# Changes to a minibinder against inovirus Gp2

The target is the inovirus Gp2 replication protein from Desulfovibrio.

Target sequence: MEKYMNRKVITSNEFRGYKINNGENNNLFCHKKTLDHIADTTEYMTSNHSRTLMVRLDIQPDQDSEHTLSSKDMTRVIENVKRQTDSRFKNGKNDPDTHVVWVSERTTPDDKPHYHLAIFVNGNAIQNGYSLKEAFNNEVKKKLKTDKDGLVNFSSSNGKVGKLIERNSPDFEHQVNDAVHAASYLAKTRSKEYNPKGSRVSSCTRIRRK

Starting binder sequence: MSDEEEKEELIKFLKLMVNNGYINEKLKKAFIKLVDKKKFKIIEELVDKILDNESYLDEEEIQEYIDIIEEHLQ

In silico complex, binder last:
């Protein structure tokens, strides 16, 4: 197995010391770039905040609409939600510092894209994922020009409120691995093969400011 | 590692490549011909190129790899 590994594809269930989700039978390959985005974002957030909340959202297309949520539309949605969230929930020293890692997937070549997001916020500013889900839902509805509900949902791996990482907790290492494992599902190579050639299949908000 | 062990490991990996959408069954069958001829170095080079690709292979690209493999089987 490892003899035939490539530097862009991860075939193991561990990455940079984190446990990752490579399927029930360890048979899913993962894109290194997406795993790096997840690990880098996690390390940034946990270094800068005593509490980090990671929220897993899934965004479905409106199959009945002629409108499609393109990767450019998703970039705009994410920018708008980040701006709104950081402004709305900033309270004194508590900056939400919202960051998003996201991927585009299609089940078949003819499908509209689905999106999977891993959203990281300062857990002292935001304590659960409901406001994030609501903000994404509103922006997605605007882009799709639809009143259809149910397009934005918590992933099954999100748990009740999201994945909390407490830097000073004795459980910190377990919490990090749990959050990274939940987010790492985004990195699977399957379902990305049907995206158009040259299209953006994975991206993240910029991690700046050290 | 013995040639038989490397053959078994390669076949297993090629099956995973199909499962993960990097190659189809037709291209896998072509690779297996190289495995049977013990052309492991060529297999490693082609697998690395396929996995390093920024996009997945379309049908024309699949055929191009099959043609390359057939040239090596001469």
């Amino acid at each position: 197995m490892e003899k035939y590994m490539n530097r862009k594809v991860i075939t193991s269930n561990e990455f940079r010391g984190y446990k990752i989700n490579n399927g029930e039978n360890n048979n899913l390959f993962c894109h290194k770039k997406t795993l790096d985005h997840i690990a880098d974002t996690t390390e940034y957030m946990t270094s800068n905040h005593s509490r980090t909340l990671m929220v897993r959202l899934d965004i479905q297309p409106d199959q009945d609409s002629e409108h499609t949520l393109s990767s450019k539309d998703m970039t705009r949605v994410i920018e708008n939600v980040k701006r709104q969230t950081d402004s709305r929930f900033k309270n004194g020293k508590n900056d939400p510092d919202t960051h998003v890692v996201w991927v585009s997937e299609r089940t078949t070549p003819d499908d509209k894209p689905h999106y999977h997001l891993a959203i990281f916020v300062n857990g002292n500013a935001i304590q659960n994922g409901y406001s994030l889900k609501e903000a994404f839902n509103n922006e997605v509805k605007k882009k799709l020009k639809t009143d259809k509900d149910g397009l934005v949902n918590f992933s099954s791996s999100n748990g009740k409120v999201g994945k909390l990482i407490e830097r000073n907790s004795p459980d910190f290492e377990h919490q990090v691995n749990d959050a990274v494992h939940a987010a790492s599902y985004l990195a699977k190579t399957r379902s990305k093969e049907y995206n158009p050639k040259g299209s953006r299949v994975s991206s993240c908000t910029r991690i700046r400011r050290k | 590692m013995s040639d038989e062990e490397e053959k078994e490991e390669l076949i297993k990996f090629l099956k995973l490549m199909v499962n993960n959408g990097y190659i189809n069954e037709k291209l896998k069958k072509a690779f297996i011909k190289l495995v049977d001829k013990k052309k492991f170095k060529i297999i490693e080079e082609l697998v690395d190129k396929i996995l390093d690709n920024e996009s997945y292979l379309d049908e024309e690209e699949i055929q191009e790899y099959i043609d390359i493999i057939e040239e090596h089987l001469q």

All structures and binding outcomes here are computational predictions, and none has been measured.

1. Q: The binder takes the changes D3E, E6K and S55T. Its E6 forms a salt bridge with target K3, S55 grazes target K197, and D3 has no steady contact. These changes would impair predicted recognition. True? A: True, predicted recognition is impaired, and the starting design remains the current lead. The mutant cannot be placed reliably on the target, so its contacts offer no explanation.

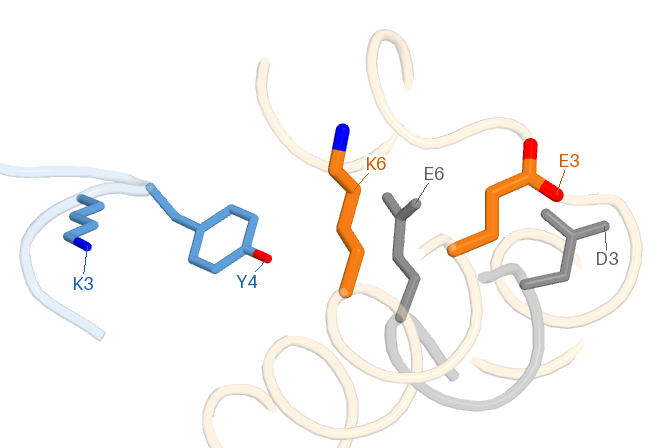
E6K and D3E near target K3 and Y4, with old side chains gray, new ones orange and target residues blue. Only one of the repeated predictions is pictured each time, with dashes for its possible hydrogen bonds; the text goes by what most predictions agree on, which may be fewer bonds.

2. Q: Categorise G21N with S55T as affinity-enhancing, affinity-reducing or affinity-neutral in prediction. Binder G21 and S55 only brush target E193 and K197, respectively. A: Predicted to be affinity-enhancing, and this mutant becomes the current lead. N21 hydrogen-bonds to target E193 and Y194, T55 rests against target K197, and several other contacts shift. An amide offers bonding groups that glycine lacks, and threonine adds a methyl for packing, so either change may help.

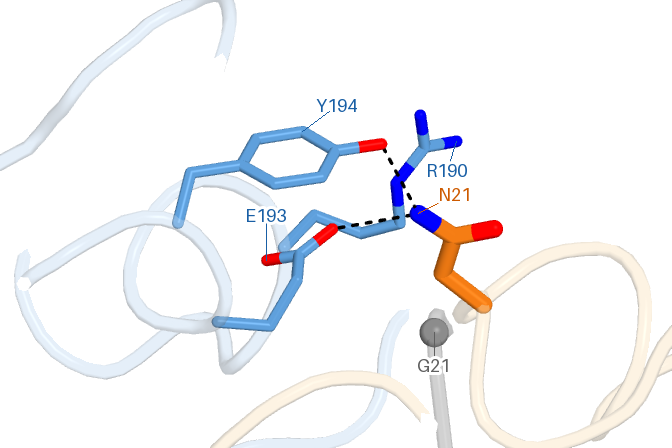
G21N beside target R190, E193 and Y194.

3. Q: Tighter or looser predicted binding after L16K, N20Q, E60K and I62N? Binder L16 lies against target N27 and F29, and N20 hydrogen-bonds to the backbone of both. E60 and I62 have no steady target contact. A: Far looser in prediction, so the changes are dropped. No dependable pose emerges. Glutamine may be too long for N20's hydrogen bonds, or losing two hydrophobic side chains may disturb packing.

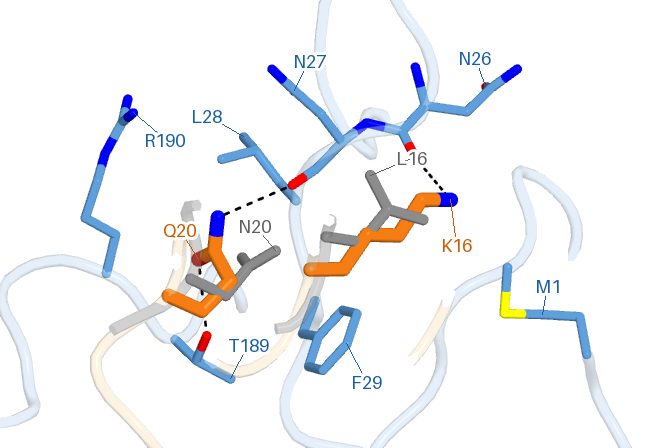
N20Q and L16K near target N27, L28 and F29.

4. Q: In which direction does N19I push predicted binding? Binder N19 hydrogen-bonds to the backbone of target N27, while its own backbone bonds to target R190. A: Predicted binding moves upward, and I19 joins the current lead. The bond to R190 survives and the one to N27 is lost, so the contacts do not explain the gain. Isoleucine may simply suit the first helix better than asparagine.

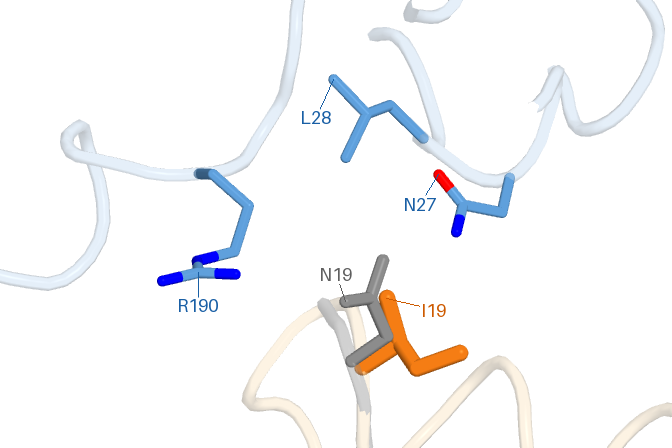
N19I beside target N27, L28 and R190.

5. Q: Is predicted binding better after N21Y and Y22L, or not? In this binder loop, N21 hydrogen-bonds to target E193 and Y194, and Y22 sits against target F29 and T189. A: Not. It is predicted to be far worse, and the current lead stands. The mutant's placement is uncertain. Tyrosine may be too bulky for the amide's place, and leucine may cover less surface than the ring it replaces.

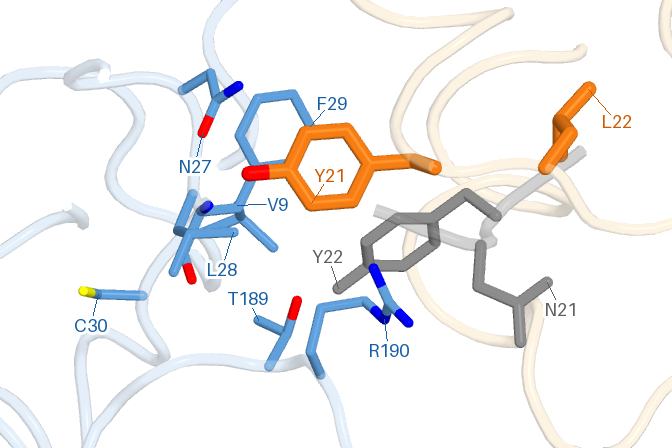
N21Y and Y22L, laid onto the earlier design's pose, near target F29, T189 and R190.

6. Q: The binder takes D3E, E6K, V47I and E60K. Of the old residues, only E6 has a steady contact, its salt bridge with target K3. These changes would impair predicted recognition. True? A: Not true; predicted recognition improves, and all four enter the current lead. The salt bridge disappears, I47 grazes target Y4, and binder E9 now meets target M1. Added packing may help, though no change is isolated. D3E and E6K also appear in mutant 1, so that loss does not rule them out in other settings.

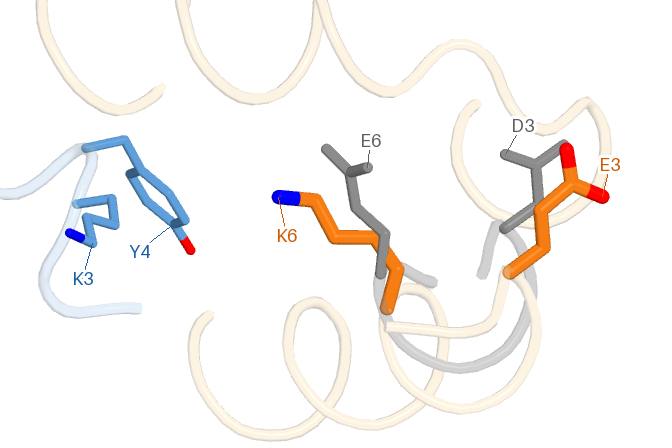
E6K and D3E beside target K3 and Y4.

7. Q: Categorise N21E, E44L and Y56I together as enhancing, reducing or neutral for predicted affinity. Binder N21 hydrogen-bonds to target E193 and Y194, E44 touches target Y4, and Y56 lies across target P109, E193 and Y194. A: Strongly affinity-reducing in prediction, so none is kept. E21 loses those hydrogen bonds, I56 retains only target Y194, and L44 still meets target Y4. The likely costs are the missing ring and a negative charge placed near target E193.

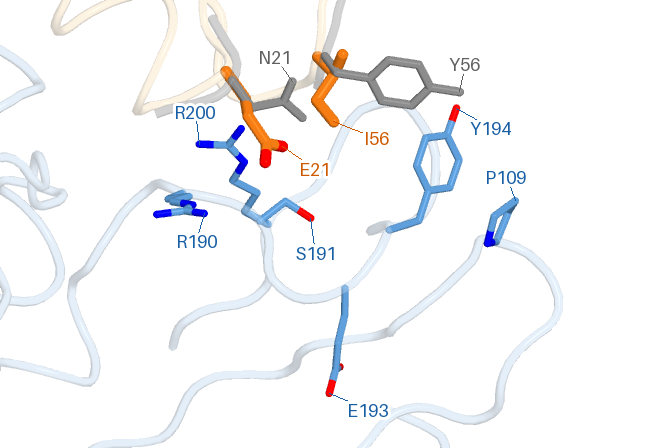
Y56I and N21E near target P109, R190, E193 and Y194.

8. Q: Tighter or looser predicted binding after K29D? Binder K29, in the second helix, has no steady target contact. A: Neither, really; the prediction is about the same, and the current lead keeps K29. D29 also makes no steady contact, which probably explains why reversing the charge matters so little.

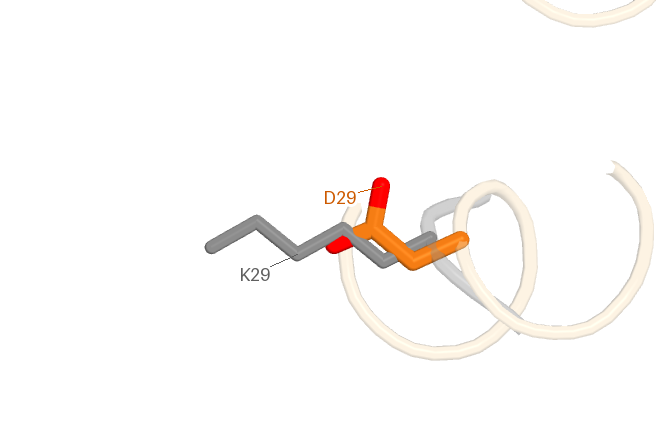
K29D, with no target residue close enough to be drawn.

9. Q: In which direction do F13W and N20F push predicted binding? Binder F13 nestles among target M1, M5, T11 and F29, and N20 hydrogen-bonds to the backbone of target N27 and F29. A: Predicted binding moves steeply downward, and the mutant is set aside. No reliable pose is found. Phenylalanine cannot supply the amide's hydrogen bonds, and either larger side chain may crowd target F29.

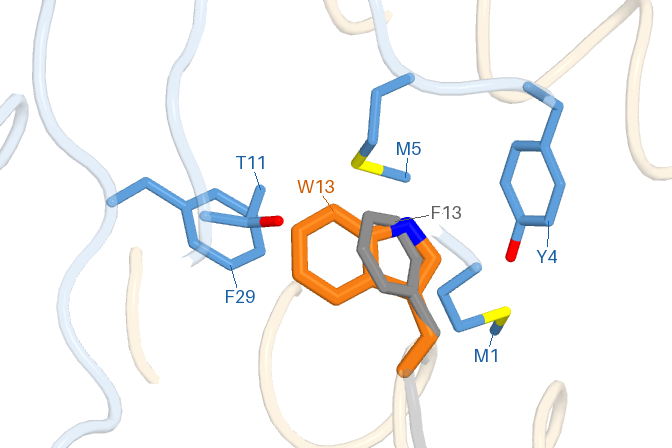
F13W, laid onto the earlier design's pose, among target M1, Y4, M5, T11 and F29.

10. Q: Is predicted binding better after I19K, N20S, N21G and Y22F, or not? Binder I19 hydrogen-bonds through its backbone to target R190, N20 bonds to target N27 and F29, and N21 to target E193 and Y194. Y22 leans on target F29 and T189. A: Not. It is predicted to be much worse, and the current lead holds. The complex cannot be modelled with confidence. Removing both amides plausibly dismantles the hydrogen bonding where the first helix ends.

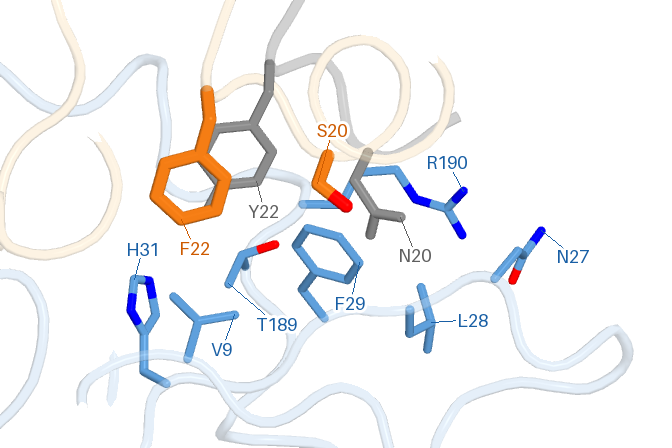
N20S and Y22F near target N27, L28, F29 and T189.

11. Q: The binder takes L16G, N24D and L51I. L16 contacts target N27 and F29, L51 contacts target N6 and F29, and N24 has no steady partner. These changes would impair predicted recognition. True? A: Not true; predicted recognition improves, making this the current lead. G16 only skims target F29, I51 sits against target N6 and V9, and D24 stays unengaged. Binder M1 and E3 now meet target M1, with a backbone hydrogen bond joining the methionines. These new contacts may outweigh the lost leucine packing, but which change brings them about is unclear.

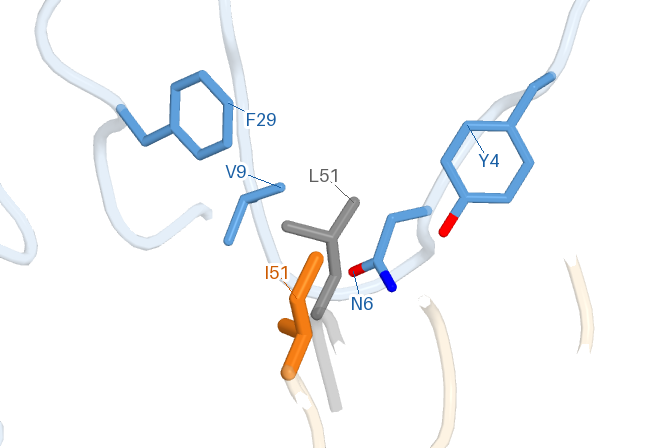
L51I beside target Y4, N6, V9 and F29.

12. Q: Categorise F13H, I51F, N53K and E54S together as enhancing, reducing or neutral for predicted affinity. Binder F13 touches target Y4, T11 and F29, and I51 touches target N6 and V9. N53 hydrogen-bonds to target K197, and E54 brushes target K8, K192 and E193. A: Sharply affinity-reducing in prediction, so all are dropped. H13 loses target Y4, F51 adds target F29, K53 and S54 disengage, and the link between the methionines breaks. Histidine may be too polar for this patch, and K53 may repel target K197.

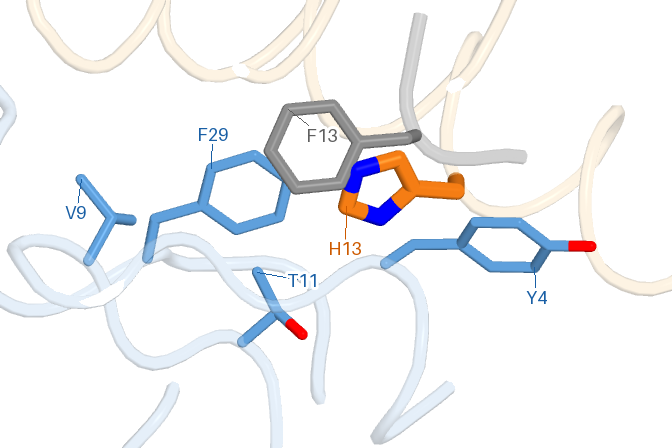
F13H among target Y4, V9, T11 and F29.

13. Q: Tighter or looser predicted binding after E9A, I19K, N20S and F40Y? Binder E9 engages target K3 and Y4, I19 target N27 and R190, and F40 target M1. N20 hydrogen-bonds to the backbone of target N27 and F29. A: Much looser in prediction, and the current lead stays. A9 and Y40 lose steady contact, while K19 keeps its partners and adds target L28. S20 bonds to target F29 but no longer to N27, probably because serine is too short to bridge them.

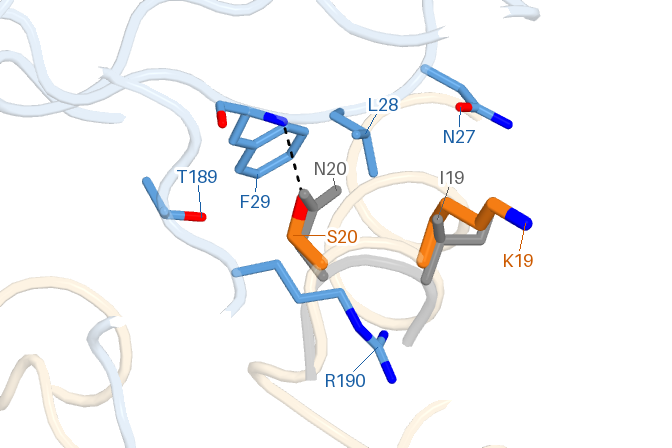
N20S and I19K near target N27, L28, F29 and R190.

14. Q: In which direction do E9M and F40S push predicted binding? Binder E9 lies against target K3 and Y4 and hydrogen-bonds to the latter's backbone, while F40 rests on target M1. A: Predicted binding moves downward, so neither is kept. M9 merely grazes target M5, S40 has no steady contact, and the backbone bond between the chains' first residues is lost. Removing the carboxylate, the ring or both probably loosens the hold on the target's N-terminus.

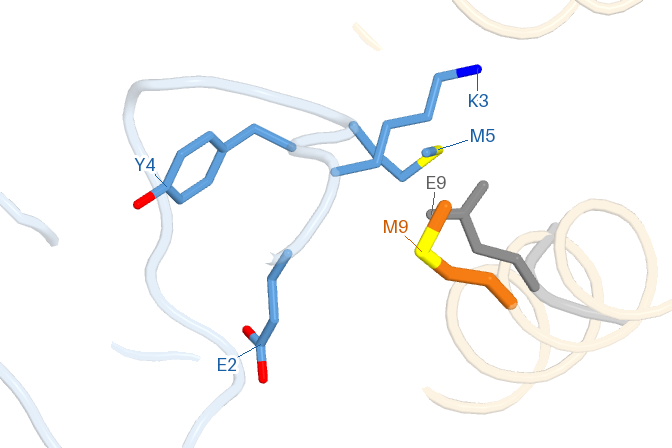
E9M beside target E2, K3, Y4 and M5.

15. Q: Is predicted binding better after M1V and M17W, or not? Binder M1 shares a backbone hydrogen bond with target M1 and touches target K3, while M17 presses against target F29. A: Not. It is predicted to be far worse, and the mutant is discarded. No trustworthy pose results. Tryptophan may be too bulky beside target F29, or valine too short for methionine's contacts.

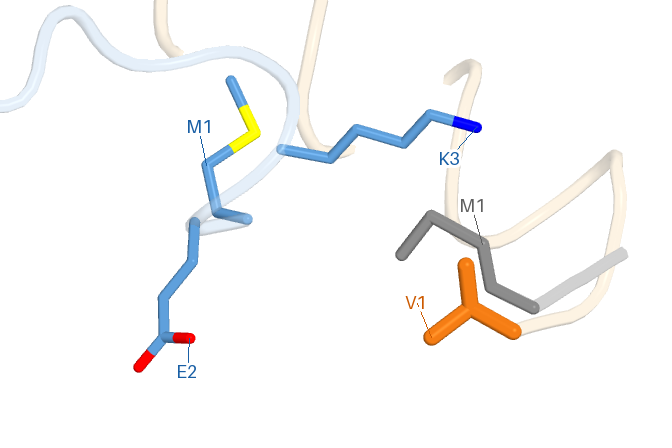
M1V near target M1, E2 and K3.

16. Q: The binder takes K6R, L10A and I51K. K6 touches target M1 and hydrogen-bonds to the backbone of target E2, L10 meets target Y4, and I51 meets target N6 and V9. These changes would impair predicted recognition. True? A: True, predicted recognition is greatly impaired, and the current lead is unchanged. R6 sits near the like charge of target K3, and A10 still touches target Y4. K51 keeps its neighbours and bonds to the backbone of target Y4, but the bond between the chains' first residues is lost. Repulsion, thinner packing and a charge beside target V9 could all contribute.

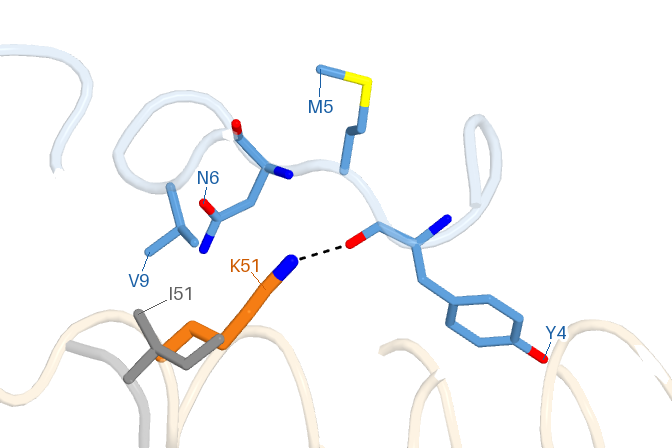
I51K beside target Y4, M5, N6 and V9.

The best design overall is mutant 11, predicted to bind far better than the start, with a confidently modelled interface. It carries D3E, E6K, L16G, N19I, G21N, N24D, V47I, L51I, S55T and E60K.

Final binder sequence: MSEEEKKEELIKFLKGMVINNYIDEKLKKAFIKLVDKKKFKIIEELIDKIIDNETYLDEKEIQEYIDIIEEHLQ

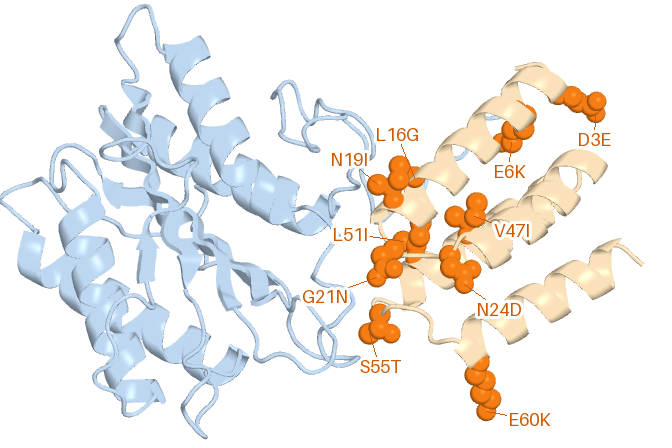
The whole final complex, with the target pale blue, the binder pale orange and side chains that differ from the start as orange spheres.

The predictions favor a binder that surrounds target F29 with hydrophobic and aromatic side chains: F13, M17 and Y22. Beside these they favor compact amides, with N20 bonding to the backbone of target N27 and F29, and N21 to target E193 and Y194. Isoleucine is preferred over asparagine at binder position 19, the only gain traced to a single change; the other preferences are inferred from grouped changes and contacts.

Along the target's N-terminal stretch, the favored binder offers nonpolar M1, L10, F40, I47 and I51, hydrogen bonds from E9 and D48, and a salt bridge from D52 to target K8. Elsewhere, the ring of Y56 spans target P109, E193 and Y194, while uncharged polar N53 and T55 meet target K197.

The predictions disfavor combinations that enlarge binder positions 13, 17 or 20, replace N20 or N21, remove the rings at 22, 40 or 56, strip the carboxylate from 9, or put lysine at 51 or 53.